Q: The target is prophage PssSM-02: MSTYPYIATITVSTENFGGDVEATENPGIRVGLEAVTETLKKVHFVNTLAAPDGATHICVTLDNGLSYYGPIVNGHAELEGGWIAFECDMLTPQELGL

The starting binder is an antibody Fv: VH: EVQLQESGPSLVKPSQTLSLTCSVTGDSITRRSWSWIRKFPGNKLEYMGYISSSGTTAYHPSLKSRISITRDTSKNQHYLQLSSVTTEDTATYYCANGSHDYWGEGTLVTVSA VL: DIVLTQSPATLSVTPGDSVSLSCRASQSVDFVFHWYQQKSHESPRLLIKYASIRASGIPSRFSGSGSGTDFTLSINSVETEDFGMYFCQQDLYDPKTFGGGTKLEIK

Backbone model:
Amino acid sequence: MSTYPYIATITVSTENFGGDVEATENPGIRVGLEAVTETLKKVHFVNTLAAPDGATHICVTLDNGLSYYGPIVNGHAELEGGWIAFECDMLTPQELGL
Amino acid sequence: EVQLQESGPSLVKPSQTLSLTCSVTGDSITRRSWSWIRKFPGNKLEYMGYISSSGTTAYHPSLKSRISITRDTSKNQHYLQLSSVTTEDTATYYCANGSHDYWGEGTLVTVSA
Amino acid sequence: DIVLTQSPATLSVTPGDSVSLSCRASQSVDFVFHWYQQKSHESPRLLIKYASIRASGIPSRFSGSGSGTDFTLSINSVETEDFGMYFCQQDLYDPKTFGGGTKLEIK
Repeated sequence: MSTYPYIATITVSTENFGGDVEATENPGIRVGLEAVTETLKKVHFVNTLAAPDGATHICVTLDNGLSYYGPIVNGHAELEGGWIAFECDMLTPQELGL
Repeated sequence: EVQLQESGPSLVKPSQTLSLTCSVTGDSITRRSWSWIRKFPGNKLEYMGYISSSGTTAYHPSLKSRISITRDTSKNQHYLQLSSVTTEDTATYYCANGSHDYWGEGTLVTVSA
Repeated sequence: DIVLTQSPATLSVTPGDSVSLSCRASQSVDFVFHWYQQKSHESPRLLIKYASIRASGIPSRFSGSGSGTDFTLSINSVETEDFGMYFCQQDLYDPKTFGGGTKLEIK
């Protein structure tokens, strides 16, 4: 049983008040998506992610069409993988029974 | 800007059902989760429960037998019902969004014979 | 239920002083922990979310630190509008619980 049941594109971006947004896409990432609370989600990923300096936001787009977006509140990364916690009210696929 | 406003009776008799409305403007209630919090005399806060963006509810275990949180998406309102009240349910009742960025003004409900 | 113990219960200070408020959880709540301010006749106001992130519109004199069981709210150079009640909240486990509060009052 895999802890990383989905393939996703993870986009990590800045939110600049002057309109300059830097974004880095990481396609084809094996992920798991966890609801920590009703408003906080955690994406677990294998390997490393590329991100712009000062990244503030994440978008997790699953290959089933679901997309999860919000501001990053915490994270942890190692060479084998890591996780990012972000605010998002949207239900995970697991909560939807998918 | 999201705004919340509680409404309902300020006085309820013991054994009756307390019913409160939270009216939301500035966002659709289907886009967020919504919670009810109450403050007792003596500054004690209690998280009562929530209704999720999909309509799923969760309640404080001590209230589970007498609480109901519901919503009407066409009116952009959510509701608190608390049955079989006692004087110990006297409190100021607040509605808030799930991340608690937005709070209503609060409404004092007194339970008295 | 997770018990949050706030100390001190009352903190008397002069404007301009810097202060720290403590909150201890009965078991780890990781970083899923928040601070609120409530002034007389007002609704609670979110100050710090997820232990260390200032909520929108919160002045930089407020900061939060800690993880797990021990959390601190710091106010650098208290201003007159800062007097009131401060509550901590854990959000990781159901039921969500609040601390008993710290009253910040003028000396």

Where do they meet?

A: The structures and binding effects here are computational predictions, not experimental measurements. Numbering is sequential along each chain. Binder residues are marked VH or VL, and all others are the target's.

The site spans strands and loops, with acidic E38, E87 and D89 alongside nonpolar L40, V73, W83 and A85. VH S33 and VH S53 hydrogen-bond to D89, and VH Y50 rests against E38. VL F31, VL Y50 and VL I53 cover the nonpolar patch, while VL K49 forms a salt bridge with E87.

Q: How does the replacement VH S99R affect affinity?

A: Predicted affinity increases. In CDR-H3, serine only grazes T39 and E87, whereas arginine packs against both and forms salt bridges with E87 and D89. Its reach and positive charge probably suit this acidic pair. This becomes the best design so far.

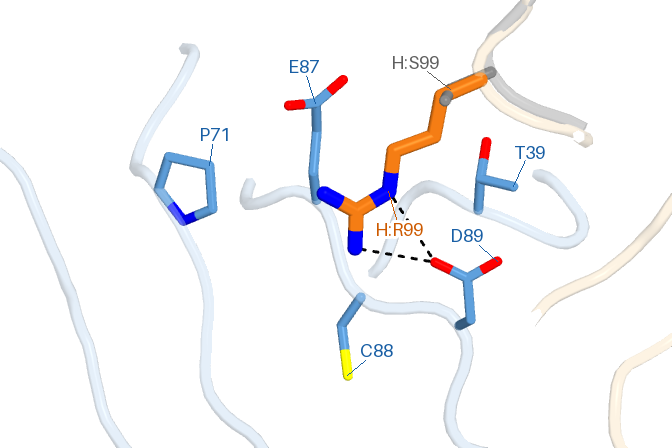
VH S99R is shown with the old side chain gray, the new one orange and target T39, P71, E87, C88 and D89 blue. Here and below, any dashes link polar atoms that lie close in one sampled model; a bond that most other predictions lack is treated as absent in the text.

Q: How does adding VH T30S change binding?

A: It leaves predicted binding as is and is not kept. Neither residue at this CDR-H1 position holds a target contact. Nearby, D89 gains a salt bridge with VH R32 and loses its hydrogen bond to the VH S33 backbone.

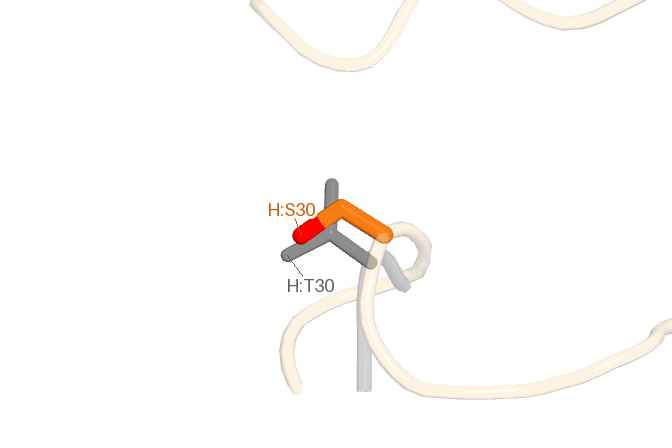
VH T30S is shown with no target residue close enough to draw.

Q: Is VH R99L favourable or unfavourable?

A: Strongly unfavourable, by prediction. Leucine still lies against T39 and E87 but forms neither salt bridge, suggesting that bulk cannot substitute for charge. VH S53 also loses its hydrogen bond to the D89 backbone, though VL Y50 gains one to E87.

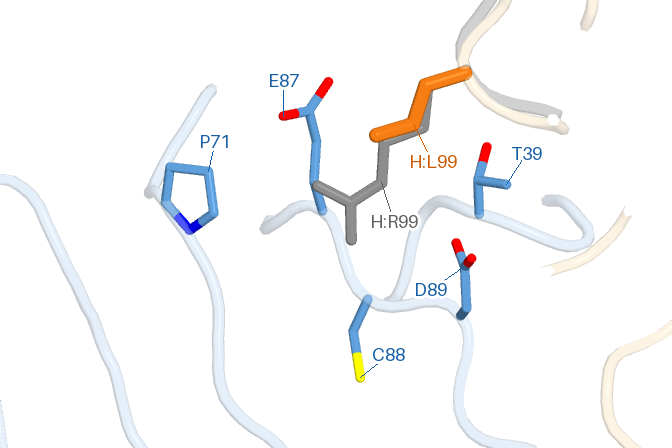
VH R99L is shown beside target T39, E87 and D89.

Q: Is the VL D91S variant a poorer binder than the best design so far?

A: No, it is predicted to be equivalent, and it is not kept. Serine removes a negative CDR-L3 charge near E38 and brushes T37, while VL Y50 gains a hydrogen bond to E87. Any repulsion from the aspartate apparently costs little.

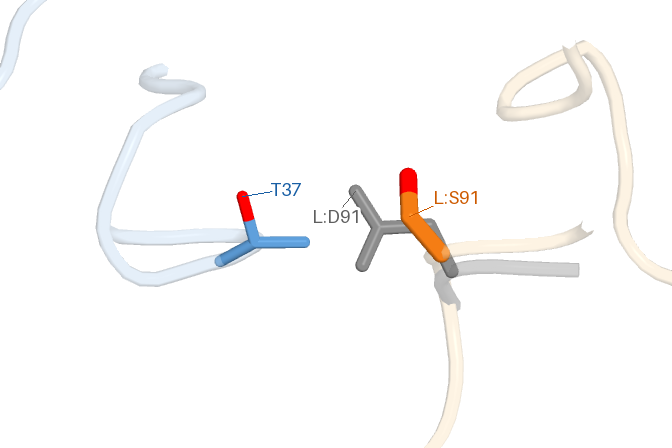
VL D91S is shown beside target T37.

Q: What do VH R32K, VH S33P and VL Y50R do to the strength of the complex?

A: They are predicted to weaken it. In CDR-H1, lysine sits closer against D89, but proline, lacking an amide hydrogen, gives up the backbone hydrogen bond to it. The new CDR-L2 arginine bonds to T39 and pairs with E87, while VH R99 and VL K49 lose their bridges to E87, perhaps through competition. The bond from VH S53 to D89 also goes. No single replacement can be blamed.

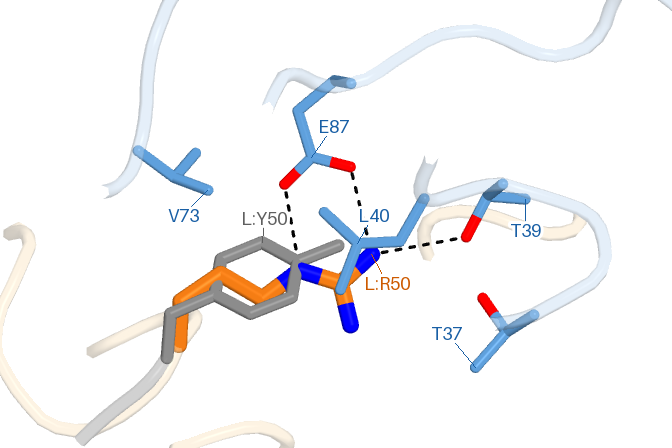
VL Y50R is shown beside target T39, L40, V73 and E87.

Q: VH R31K: good idea or bad idea for binding?

A: Neither, really. Predicted binding holds steady, and arginine stays. Both side chains only skim D89 from CDR-H1.

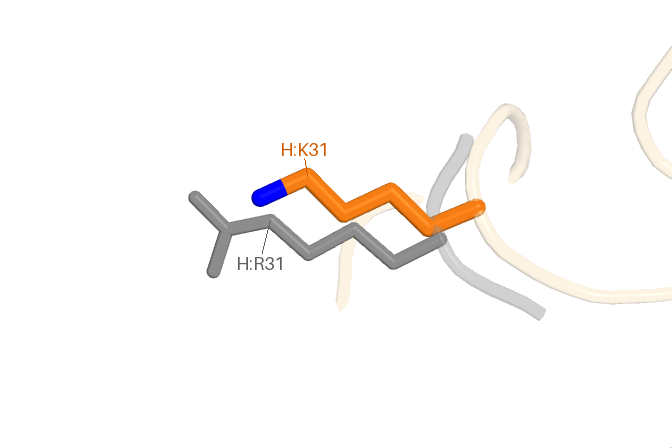
VH R31K is shown with no target residue near enough to draw.

Q: What is the effect of VH R99H, VL V32S and VL D91G on affinity?

A: Computed affinity decreases. Histidine, usually uncharged, keeps the packing but offers a hydrogen bond to D89 in place of the salt bridges. The CDR-L1 serine loses most of valine's contact with L40. Glycine removes a negative charge near E38, but VL D94 now lies near it instead. Lost charge pairing and lost nonpolar contact may both contribute.

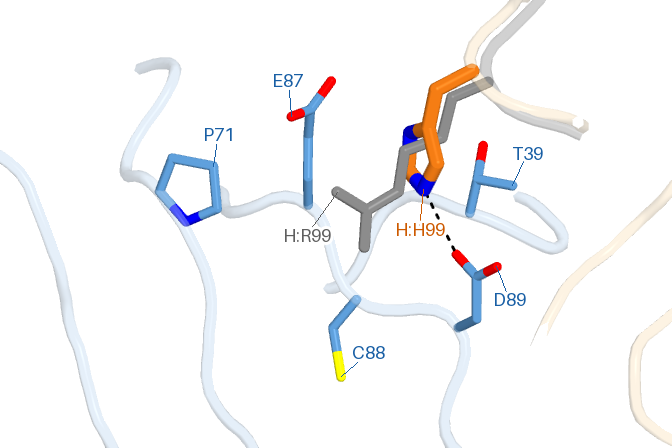
VH R99H is shown beside target T39, E87 and D89.

Q: Briefly, how does VL F31H change binding?

A: It erodes predicted binding. This CDR-L1 phenylalanine lies against L40, N74, W83 and A85. Histidine trades that packing for a hydrogen bond to N74, and VL Y50 gains one to E87. A polar ring seems a poorer match for this largely nonpolar patch.

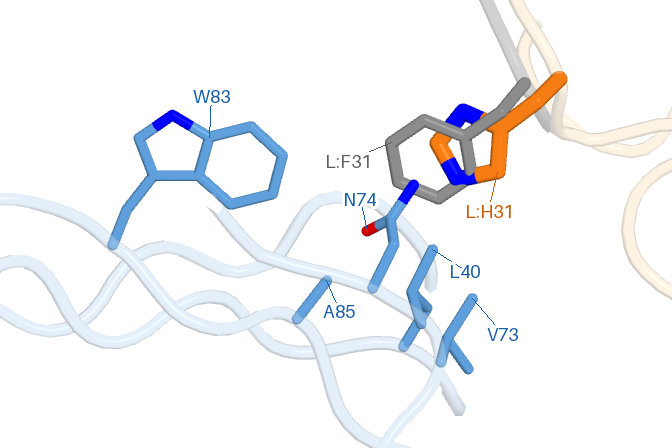
VL F31H is shown beside target L40, N74, W83 and A85.

Q: Are VH R31S, VH R99S and VL S52N favourable together?

A: They are predicted to be unfavourable. VH position 31 still only grazes D89, and VL position 52, in CDR-L2, still has no lasting contact. The likeliest cause is serine at VH 99, which surrenders the salt bridges and most of the packing.

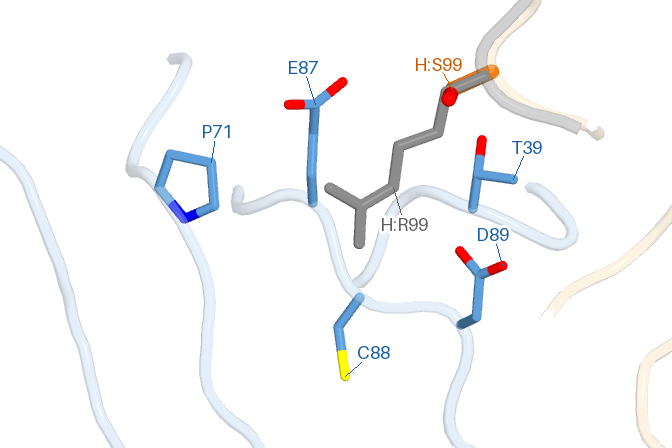
VH R99S is shown beside target T39, E87 and D89.

Q: What do VH R99Q, VL F31S and VL Y50F do to the complex?

A: They greatly weaken it in the prediction. Glutamine reaches T39 and hydrogen-bonds to D89 but forms no salt bridge, and serine at VL 31 leaves the nonpolar patch altogether. Phenylalanine at VL 50 preserves tyrosine's packing, so the other two replacements look more responsible.

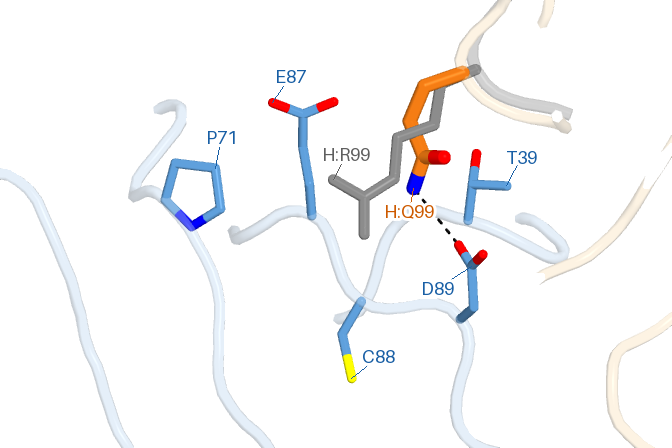
VH R99Q is shown beside target T39, E87 and D89.

Q: VH S54D, VH R99S and VL Y50F: good idea or bad?

A: Bad idea; predicted binding drops sharply. The CDR-H2 aspartate still meets L91, the new phenylalanine keeps tyrosine's packing, and VL F31 adds contact with V73. However, the VH R99 salt bridges and the VH S53 hydrogen bond disappear. Removing a positive charge while adding a negative one plausibly suits this acidic site poorly.

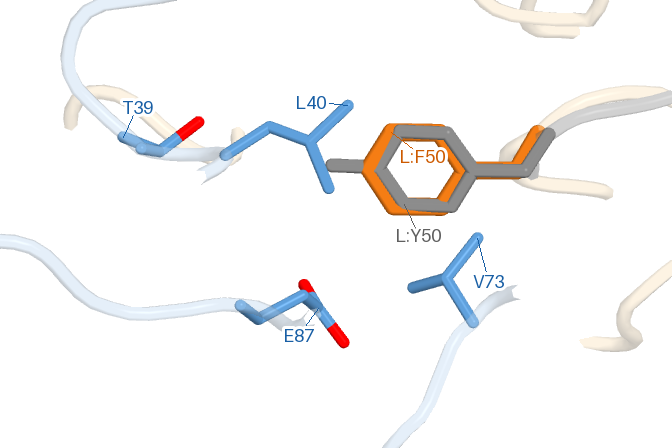
VL Y50F is shown beside target T39, L40, V73 and E87.

Q: How do VH S33R, VH Y50K and VL F31M affect affinity?

A: Predicted affinity decreases greatly. The original residues supply a backbone bond to D89, packing against E38 and cover for the nonpolar patch. The variant cannot be placed reliably on the target, so there are no new contacts to explain the result.

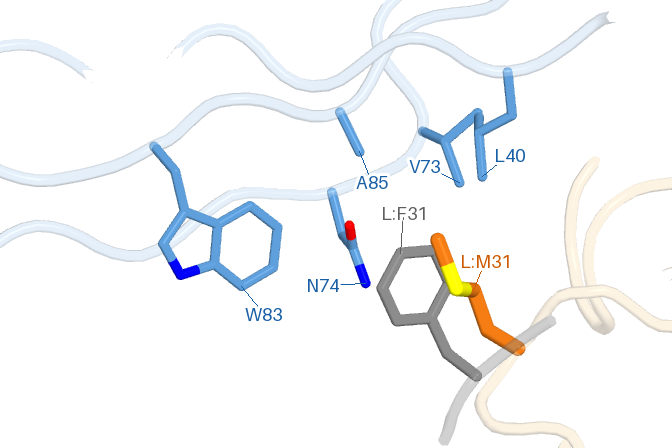
VL F31M is shown beside target L40, V73, N74, W83 and A85.

Q: How do VH R32K, VH Y50R and VL F31M change binding?

A: They leave modelled binding about as is and are not kept. The CDR-H2 arginine adds a salt bridge to E38, lysine settles against D89, VH R31 meets M90, and VL Y50 bonds to E87. Meanwhile, methionine only brushes the patch phenylalanine covers, and VH R99 loses its bridge to E87. Gains and losses may cancel.

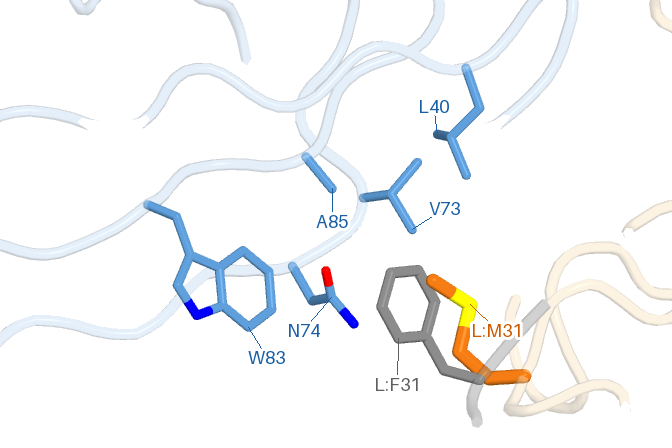
VL F31M is shown with target L40, V73, N74, W83 and A85.

Q: Is VH R31S alone favourable or unfavourable?

A: Neither; it looks neutral in the prediction and is not kept. Serine, like arginine, scarcely reaches D89, and VL Y50 gains a hydrogen bond to E87. This supports VH R99S as the main liability when the two appear together.

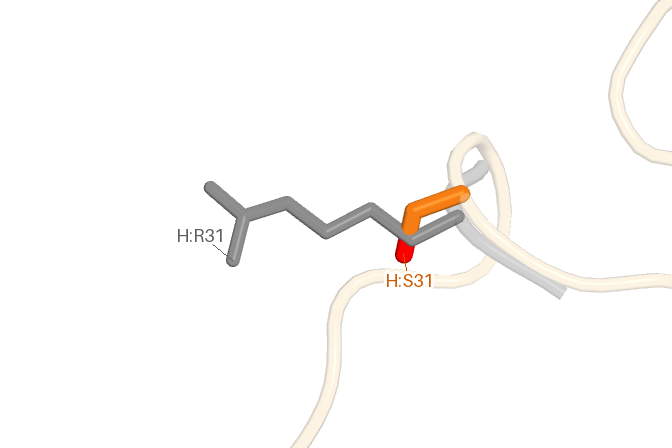
VH R31S is shown with no target residue within drawing range.

Q: Is the variant with VH S52D, VH S54G and VL F33L a poorer binder than the best design so far?

A: No, it is a better predicted binder, and all three replacements carry forward. In CDR-H2, aspartate gains slight contact with E38 and L91, while glycine loosens contact with L91. VL position 33 has no steady contact either way. VL Y50 gains a hydrogen bond to E87, but VH R99 loses its bridge there, VL F31 leaves W83 and A85, and VL D94 brings negative charge near E38. These contacts do not explain the gain, and no one replacement can take the credit.

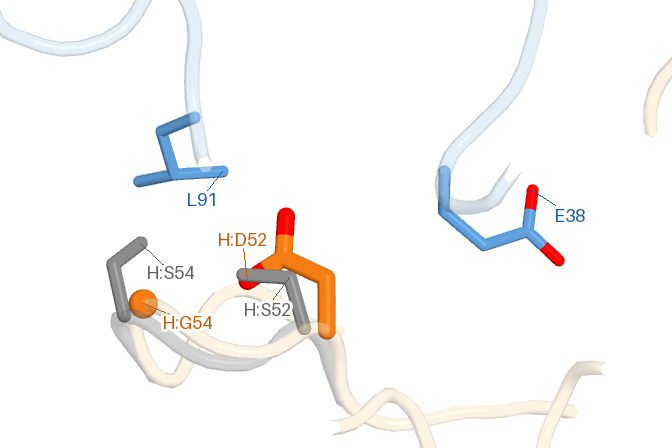
VH S54G and VH S52D are shown beside target E38 and L91.

Q: What do VH S53R, VH R99N and VL L92S do to the strength of that complex?

A: They are expected to weaken it greatly. Arginine at VH 53 lies against D89 and M90 but loses serine's hydrogen bond to the D89 backbone. Asparagine retains only the T39 contact, and the CDR-L3 serine gives up leucine's light touch on V36 and T37. The lost bonds to D89 probably matter more than the easing of like charges around E38 or the return of VL F31 to W83.

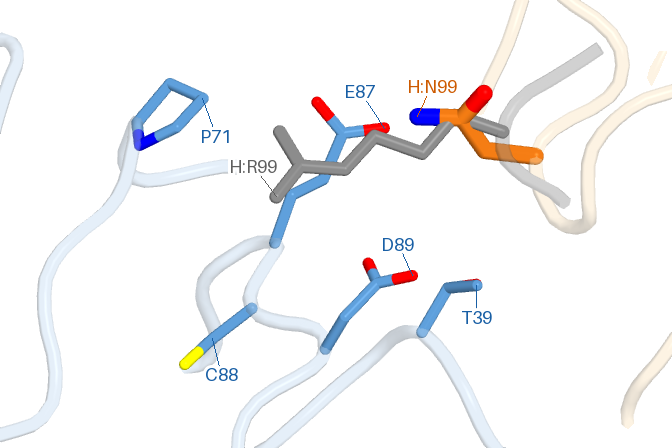
VH R99N is shown beside target T39, E87 and D89.

Q: Which design is best overall?

A: The one carrying VH S52D, VH S54G, VH S99R and VL F33L, which has a confidently modelled interface and is predicted to bind far better than the start: VH: EVQLQESGPSLVKPSQTLSLTCSVTGDSITRRSWSWIRKFPGNKLEYMGYIDSGGTTAYHPSLKSRISITRDTSKNQHYLQLSSVTTEDTATYYCANGRHDYWGEGTLVTVSA VL: DIVLTQSPATLSVTPGDSVSLSCRASQSVDFVLHWYQQKSHESPRLLIKYASIRASGIPSRFSGSGSGTDFTLSINSVETEDFGMYFCQQDLYDPKTFGGGTKLEIK

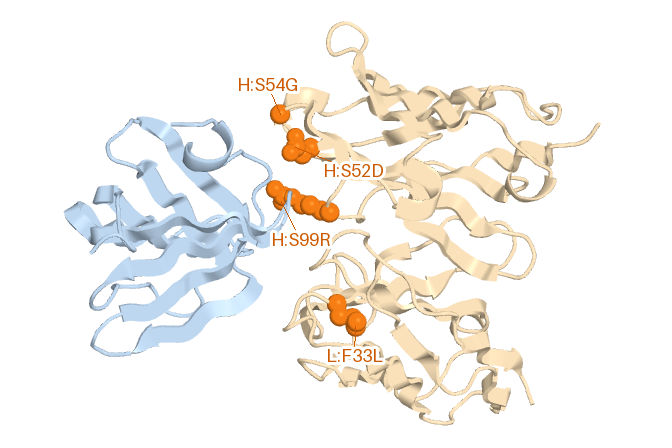
The whole final complex is shown with the target pale blue, the binder pale orange and the side chains that differ from the start as orange spheres.

Q: What does this target want from a binder?

A: The predictions most clearly favour a long, positive side chain at VH 99, where arginine packs against T39 and E87 and pairs with D89. Its second bridge, to E87, appears dispensable. They also favour phenylalanine at VL 31, against L40 and N74.

Around these, the best design keeps the hydrogen bonds from VH S33 and VH S53 to D89. VL Y50 and VL I53 cover V73, VH Y50 rests on E38, and VL K49 and VL K96 pair with E87 and E38 respectively. VH 30, VH 31 and VL 91 tolerate the single replacements tried.

The predictions argue against uncharged residues at VH 99, polar ones at VL 31 and combinations that strip bonds from D89. Positive charge seems to help only where it is well placed, since several designs that add it elsewhere fare no better.